# Substitutions in a nanobody modelled against prebacteriocin

Target, prebacteriocin from Lacticaseibacillus paracasei (possibly a single domain of it): MGGKETRLFQAIDGAYNDAAVQSDDEIKRFLFESARQLARGDRFSYVAARLDGFITSYSQVHHFQYPSALEPVYKLVAGASMRARGGGGLSVWL

Starting nanobody, numbered sequentially along the chain: QVQLQESGGGLVQAGGSLRLSCAASGRTSIFASVGWFRQAPGKEREFVATIRWSDGGTYYTDSVKGRFTISRDNAKNTVYLQMNSLKPDDTAVYYCAALILKGVDVTREEYYVYWGQGTQVTVSS

Predicted starting complex, target first:
């Protein structure tokens, strides 16, 4: 696991142990799966894109809010789902 | 890459002892706990014992308390299960497993990400 994967794993572990996250099965399940993917050697860009998409969707469904414990995770992955989809076209919009 | 390899299984008389070993290789710094599960013929795999990586705290299923001891040797990245006063009911394949997230129920096998191949323990009457 490289440096950026290690930082993301550490952020996920920290978020997973937060009380607000522990009370939300949807967030718990997604964070656990993301940590497992990193531990098994999946690419950072793939895991980051999935996490970015999850946090964005969760936020939209929950009145643009999510547990603040997810912020270190989001800082590491923000924009990854858009970059994974489009490449050159996305750079024009960002 | 993480690998777990069990050893130390075998045939033993009731009342006897065995020590199982689980050698871990690769990036063990991400472990939150390492534990043992067992599966008897025709039964579901069940939790036996676990040791927390951060402080060495241990937890056991009720049926093995006082008879089994889990421990680790950090220098060798090895976890041990000392099994004393063995009974025929302890006959099973014993699996070593590791989980990587804190705050999960350590008795549930679905939270364990890395698994060994298993070692057979047979306790004869």

All structures and outcomes here were computed rather than measured, with each substitution's effect inferred from how a prediction model rated the interface.

## CDR3 against the target's helices

Round 1 made three substitutions in CDR3, I100L, V113T and Y114H, and predicted binding was weaker. In the starting design, Ile100 lay against the target's Phe9 and Ala35, Val113 against its Arg36, and Tyr114 against its Ala39, whose backbone it also hydrogen-bonded. The variant could not be placed reliably on the target. Reshaping one side chain and making two more polar may have loosened the fit, and the starting design remained the running best.

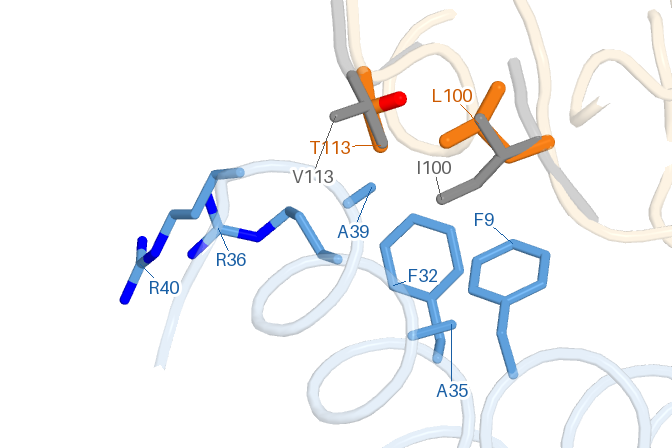
I100L and V113T near the target's Phe9, Ala35 and Arg36, with old side chains in gray, new ones in orange and target residues in blue. These views use one predicted model apiece and draw its polar contacts as dashes; the text goes by what most predictions agree on, which may be fewer bonds.

Round 2 paired L101K with Y111S, both in CDR3, and the calculation disfavored the pair. Leu101 had nestled among the target's Asp13, Tyr16, Phe32 and Ala35, and Tyr111 had rested on the same Phe32. No dependable arrangement emerged for the variant. Lysine brought charge into mostly nonpolar surroundings and serine removed an aromatic ring, so either could have been responsible.

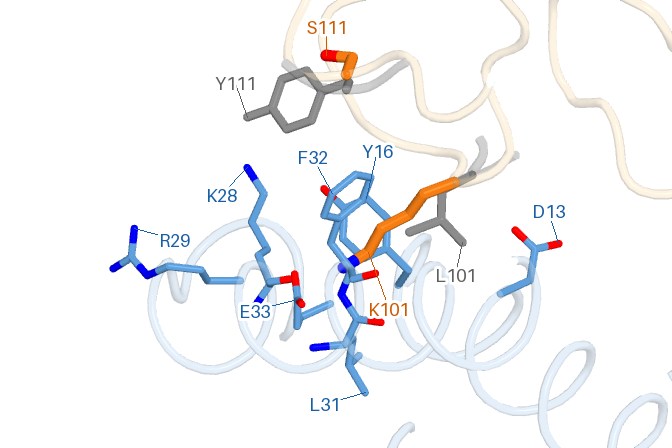
L101K and Y111S, laid onto the earlier design's pose, with the target's Asp13, Tyr16 and Phe32.

With Y111W alone in round 3, the modelled interaction got weaker. Tryptophan kept an aromatic surface where tyrosine had met the target's Phe32, yet the complex became uncertain. Aromatic character was evidently not enough, perhaps because the larger double ring could not sit as tyrosine had.

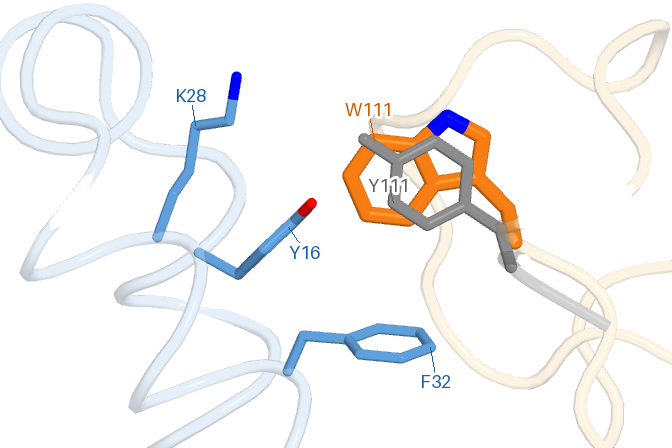
Y111W beside the target's Tyr16, Lys28 and Phe32.

Round 4 combined S33A in CDR1 with K102P and V113L in CDR3, and predicted affinity was lower. Ser33 had made no consistent contact with the target, whereas Lys102 had formed a salt bridge with its Asp13 and Val113 had touched its Arg36. Proline cannot supply that charge and also constrains the backbone. This made it a plausible cause, but the three changes were not separated and the variant's placement was unclear.

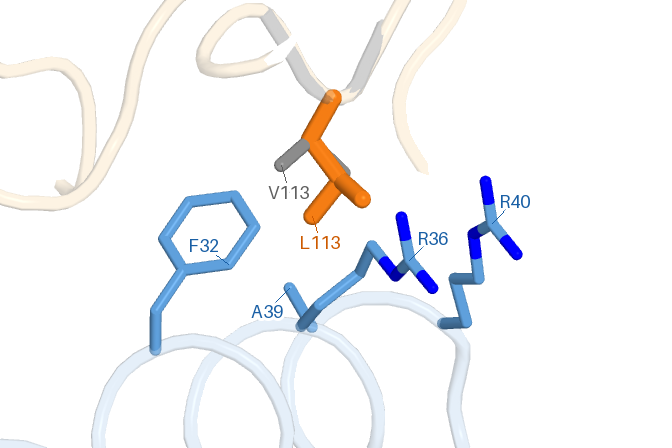
V113L, laid onto the earlier design's pose, near the target's Phe32, Arg36 and Arg40.

## The nonpolar surface around Phe9, Phe32 and Ala35

In round 5, I30Y in CDR1 and Y111F in CDR3 together weakened predicted binding. Ile30 had contacted the target's Met1 and Phe9, and Tyr111 its Phe32. The model no longer settled on a binding mode. Tyrosine may have been too bulky at position 30, or the hydroxyl at position 111 may have mattered in a way its contacts did not reveal.

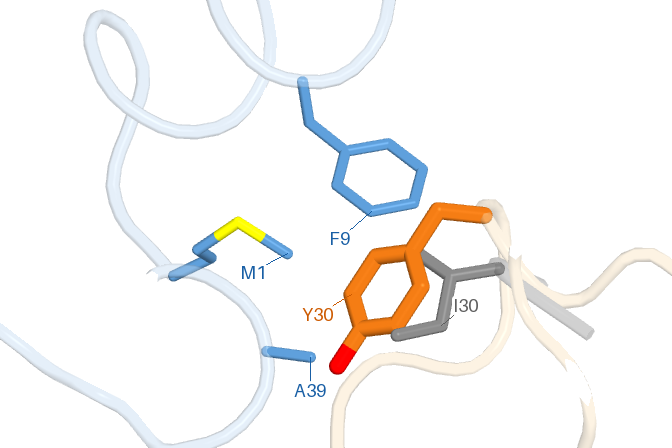
I30Y with the target's Met1, Phe9 and Ala39.

Round 6 tried I100L with Y114G, a combination the calculation disfavored. Leucine kept the size of the isoleucine that had met the target's Phe9 and Ala35, but moved its branch point. Glycine removed the entire side chain that had covered the target's Ala39. That was the more drastic change chemically, though without a trustworthy model of the complex neither could be singled out.

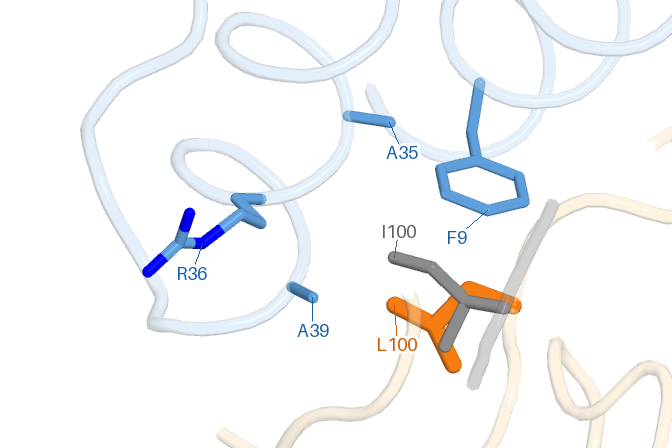
I100L among the target's Phe9, Ala35, Arg36 and Ala39.

Round 7 tested L101A by itself, and predicted affinity fell. Leucine had reached the target's Asp13, Tyr16, Phe32 and Ala35, while the alanine variant found no well-defined position. A methyl group probably left too much of that space empty, which suggested that the binder's Leu101 was an anchor.

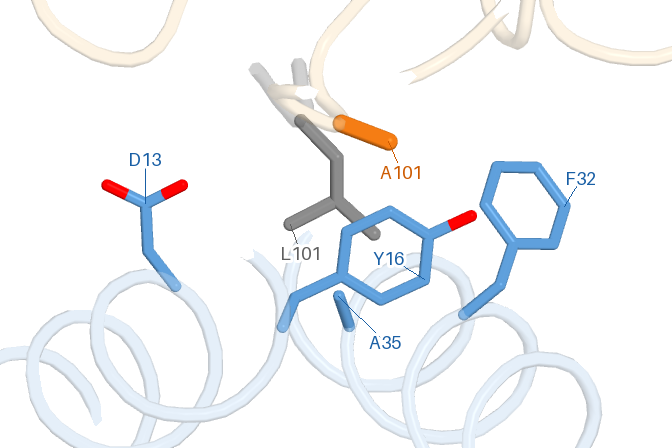
L101A, laid onto the earlier design's pose, facing the target's Asp13, Tyr16, Phe32 and Ala35.

Y114H was the only substitution in round 8, and it weakened the modelled interaction. Tyrosine had both covered the target's Ala39 and hydrogen-bonded to its backbone; with histidine, the docking was unreliable. The smaller, more polar ring may have been a poor partner for alanine's methyl group. This substitution could also have contributed to the result of round 1.

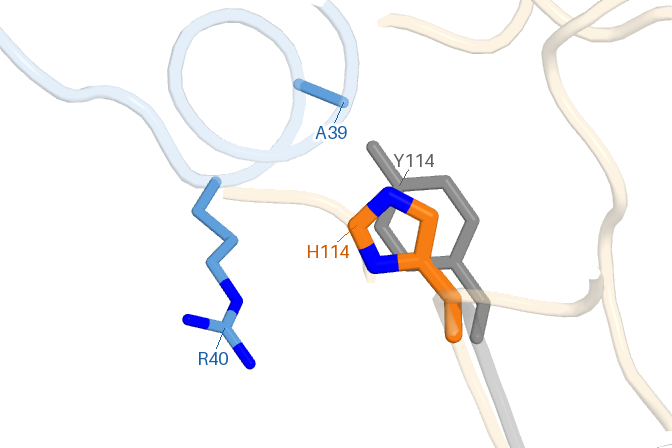
Y114H next to the target's Ala39 and Arg40.

Round 9 changed two CDR3 neighbors through I100R and L101M. Predicted binding was weaker. The original pair had spanned the target's Phe9, Asp13, Tyr16, Phe32 and Ala35, and their replacements gave no clear complex. Arginine placed a charge where isoleucine had met only nonpolar side chains, while methionine traded leucine's compact branch for a flexible chain. Either could have disturbed the fit.

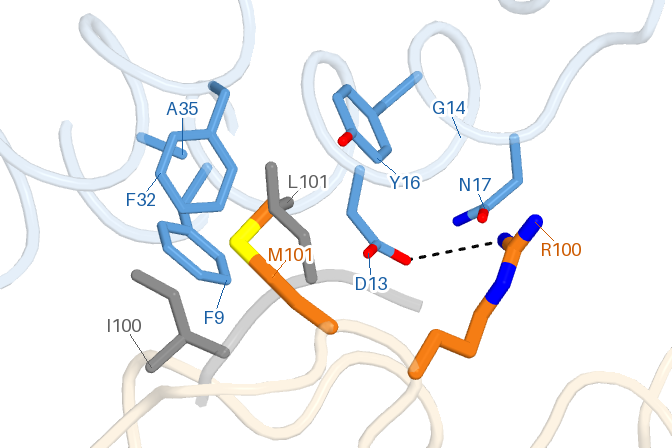
I100R and L101M near the target's Phe9, Asp13, Tyr16, Phe32 and Ala35.

For round 10, L101A was joined by K102G and V113L, and predicted affinity was again lower. The set shortened the binder's Leu101, removed the charge that paired with the target's Asp13, and enlarged the residue beside its Arg36. The variant's orientation was left in doubt. Since L101A had been disfavored alone, little could be learned about the other two.

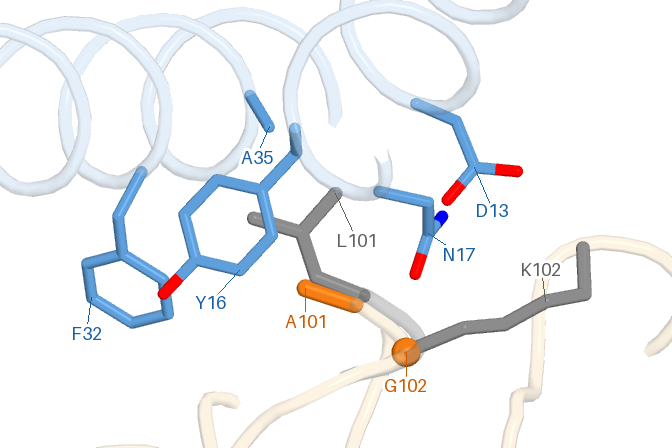
L101A and K102G, laid onto the earlier design's pose, with the target's Asp13, Tyr16 and Phe32.

Round 11 brought together I30Y, I100T and K102N, and the modelled interaction got weaker. Both isoleucines had leaned on the target's Phe9, and one became bulkier while the other became smaller and more polar. Neutral asparagine could not reproduce the salt bridge to the target's Asp13. No convincing placement was found to distinguish these possible costs, and the starting design was still the running best.

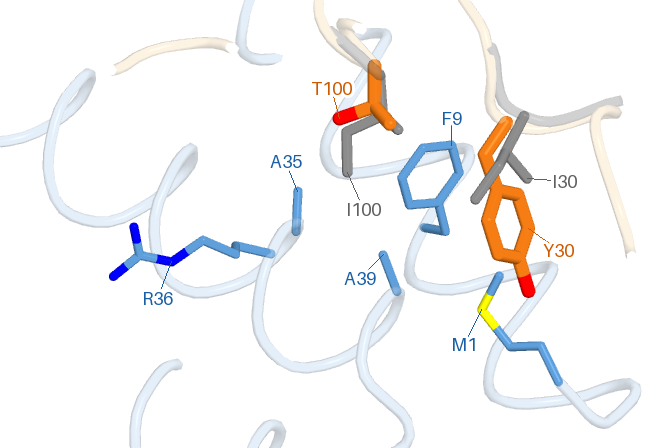
I30Y and I100T, laid onto the earlier design's pose, around the target's Met1, Phe9 and Ala35.

## Between Met1 and Ala39

Round 12 introduced R27P in CDR1, and predicted affinity was essentially unchanged. Arginine had lain against the target's Met1, which proline only grazed. Losing the charge and most of the contact at little cost suggested that this arginine contributed little. The substitution was not carried forward.

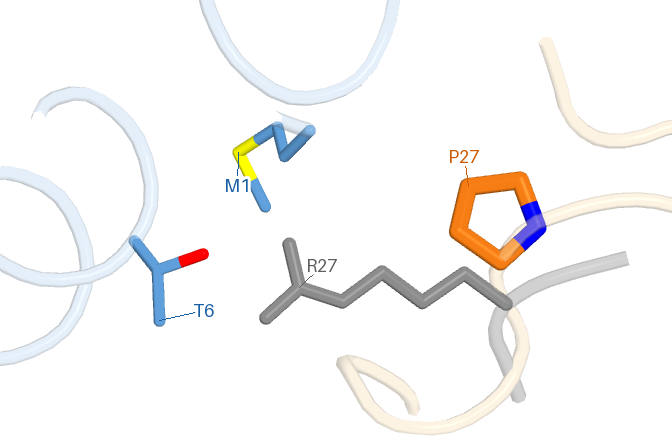
R27P near the target's Met1 and Thr6.

Round 13 made the single substitution Y114F in CDR3, and predicted binding was stronger. Removing the hydroxyl gave up the hydrogen bond to the backbone of the target's Ala39, but the ring stayed against that residue and also reached the target's Arg40. Elsewhere, the binder's Arg27 gained a hydrogen bond to the backbone of the target's Met1. Taken with the histidine result, this suggested that position 114 benefited more from a nonpolar ring than from a polar group. The variant became the running best.

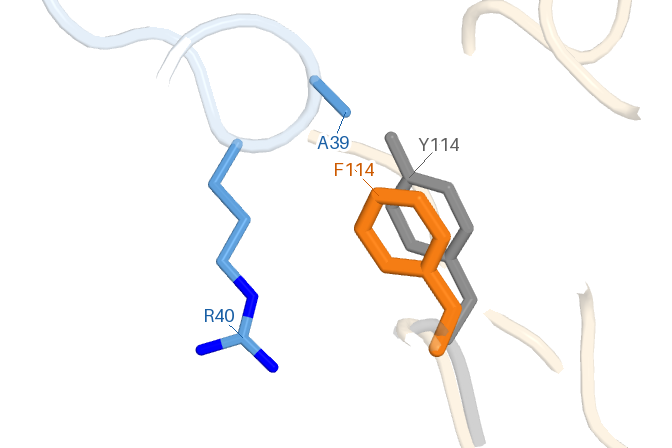
Y114F beside the target's Ala39 and Arg40.

In round 14, L101W was added to that design, and predicted affinity was far lower. Leucine had fitted among the target's Asp13, Tyr16, Phe32 and Ala35, whereas tryptophan left the model unable to seat the nanobody with any certainty. With alanine also disfavored, the site appeared to need a side chain of intermediate size. The substitution was dropped.

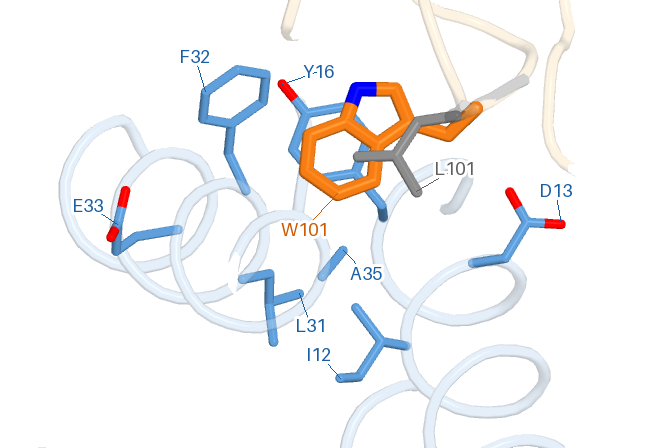
L101W among the target's Asp13, Tyr16, Phe32 and Ala35.

Round 15 paired I30M with I100T, and the calculation disfavored them. In the running best, Ile30 touched the target's Met1, Phe9 and Ala39, and Ile100 its Phe9 and Ala35. The variant's binding mode was unresolved. Greater flexibility at one position and greater polarity at the other may have eroded their shared cover of Phe9, and neither change was kept.

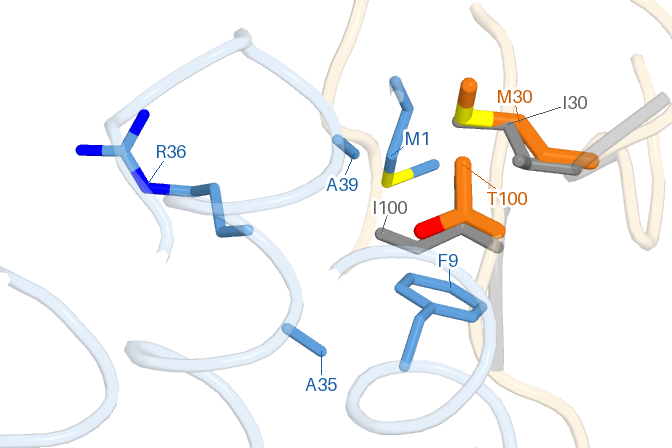
I30M and I100T near the target's Met1, Phe9, Ala35 and Ala39.

## The rim near Asn17, Met1 and Arg40

Round 16 combined F31L in CDR1 with G103S in CDR3, and the modelled interaction got stronger. Position 31 had no regular contact with the target before or after. Gly103 had offered only a backbone hydrogen bond to the target's Asn17. Serine lay against the target's Tyr16 and Asn17, hydrogen-bonded to Asn17, and bonded through its own backbone to the target's Gln22. The binder's Ile100 also gained contact with the target's Ala39, while Arg27 lost its hydrogen bond to Met1.

A small hydroxyl side chain plausibly suited this polar edge, although F31L might have helped indirectly and neither was tested alone. Both entered the running best.

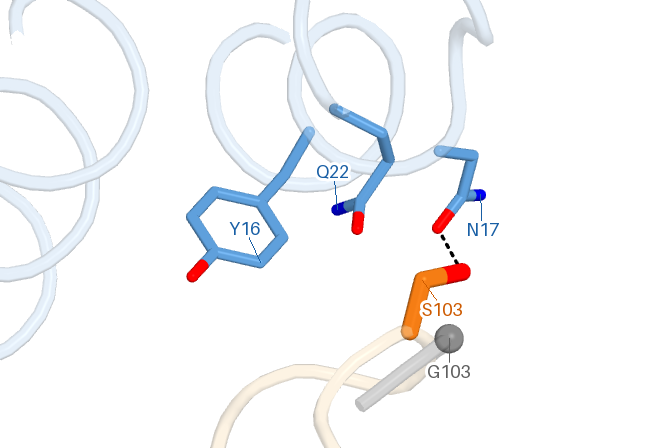
G103S with the target's Tyr16, Asn17 and Gln22.

Round 17 made one substitution in each loop: R27L in CDR1, G57S in CDR2 and L99T in CDR3. Predicted binding was far stronger. Leu27 rested on the target's Met1 as arginine had, and a nonpolar side chain may have suited methionine better. Positions 57 and 99 had no persistent target contact in either form. The binder's Ile30 lost its contact with Met1, and Ser103 lost its bond to the target's Gln22. The contacts therefore did not explain so large a gain, and no single substitution could be credited. All three were carried forward.

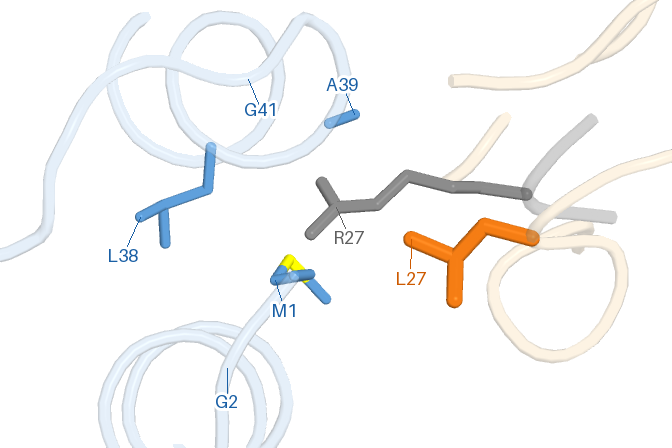
R27L near the target's Met1, Gly2 and Ala39.

Round 18 applied L101Y, V113P and F114M in CDR3, and predicted affinity was much lower. Leu101 had still occupied its site by the target's Tyr16 and Phe32, and Phe114 had covered its Ala39. Val113 had by then come to touch the target's Phe32, Arg36 and Arg40, with its own backbone hydrogen-bonded to Arg40. The variant yielded no credible complex. Tyrosine may have crowded position 101, as tryptophan seemed to, but proline's backbone constraint or the loss of the ring at 114 could also have counted. None was retained.

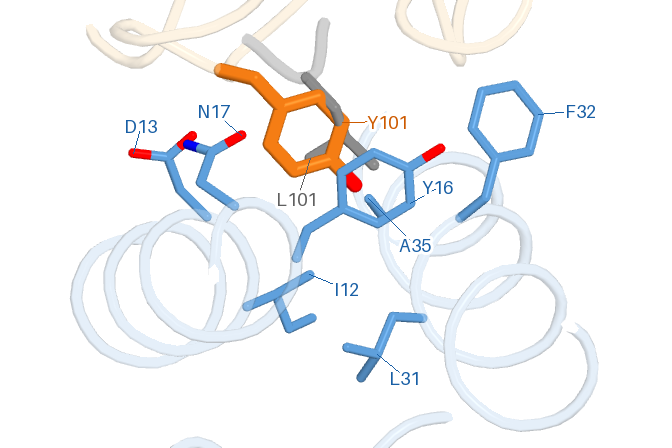
L101Y among the target's Asp13, Tyr16, Phe32 and Ala35.

## The interface as a whole

The best design overall came from round 17 and carried R27L, F31L, G57S, L99T, G103S and Y114F. Its interface was modelled with confidence, and its predicted binding was far stronger than that of the starting nanobody.

Final sequence: QVQLQESGGGLVQAGGSLRLSCAASGLTSILASVGWFRQAPGKEREFVATIRWSDGSTYYTDSVKGRFTISRDNAKNTVYLQMNSLKPDDTAVYYCAATILKSVDVTREEYYVFWGQGTQVTVSS

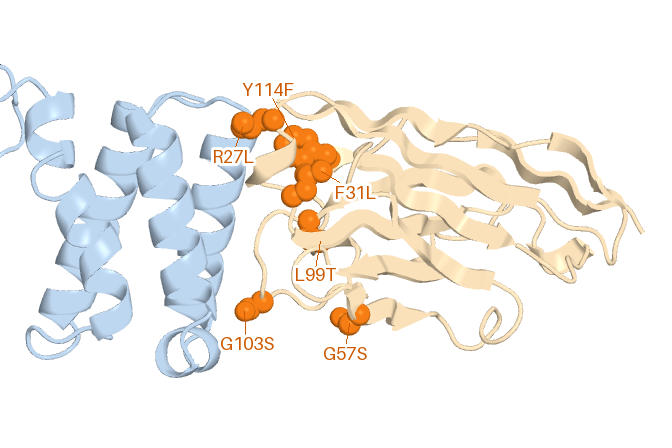
The whole final complex, with the target in pale blue, the binder in pale orange and the side chains that differ from the start as orange spheres.

The predictions favored a binder whose CDR3 covered the target's helical face with closely fitted nonpolar side chains. The clearest preference was for leucine at position 101, among the target's Asp13, Tyr16, Phe32 and Ala35, and for phenylalanine at 114, over its Ala39. Around them, the binder's Ile30 and Ile100 shared the target's Phe9, Val104 met Tyr16, Tyr111 met Phe32, and Val113 lay along Phe32, Arg36 and Arg40.

At the edges, the favored design kept a positive charge at position 102 for the target's Asp13, a small hydrogen-bonding serine at 103 for Asn17, and leucine at 27 against Met1. Its framework residue Gln1 also hydrogen-bonded to the backbone of the target's Arg40. Support for these choices, and for those at 30, 100 and 113, came from contacts or combined substitutions and was less direct.

The predictions argued most clearly against a much smaller or much larger residue at 101, tryptophan at 111 and histidine at 114. More tentatively, they disfavored putting polar or charged groups at 100 and 101, or giving up the salt bridge from the binder's Lys102.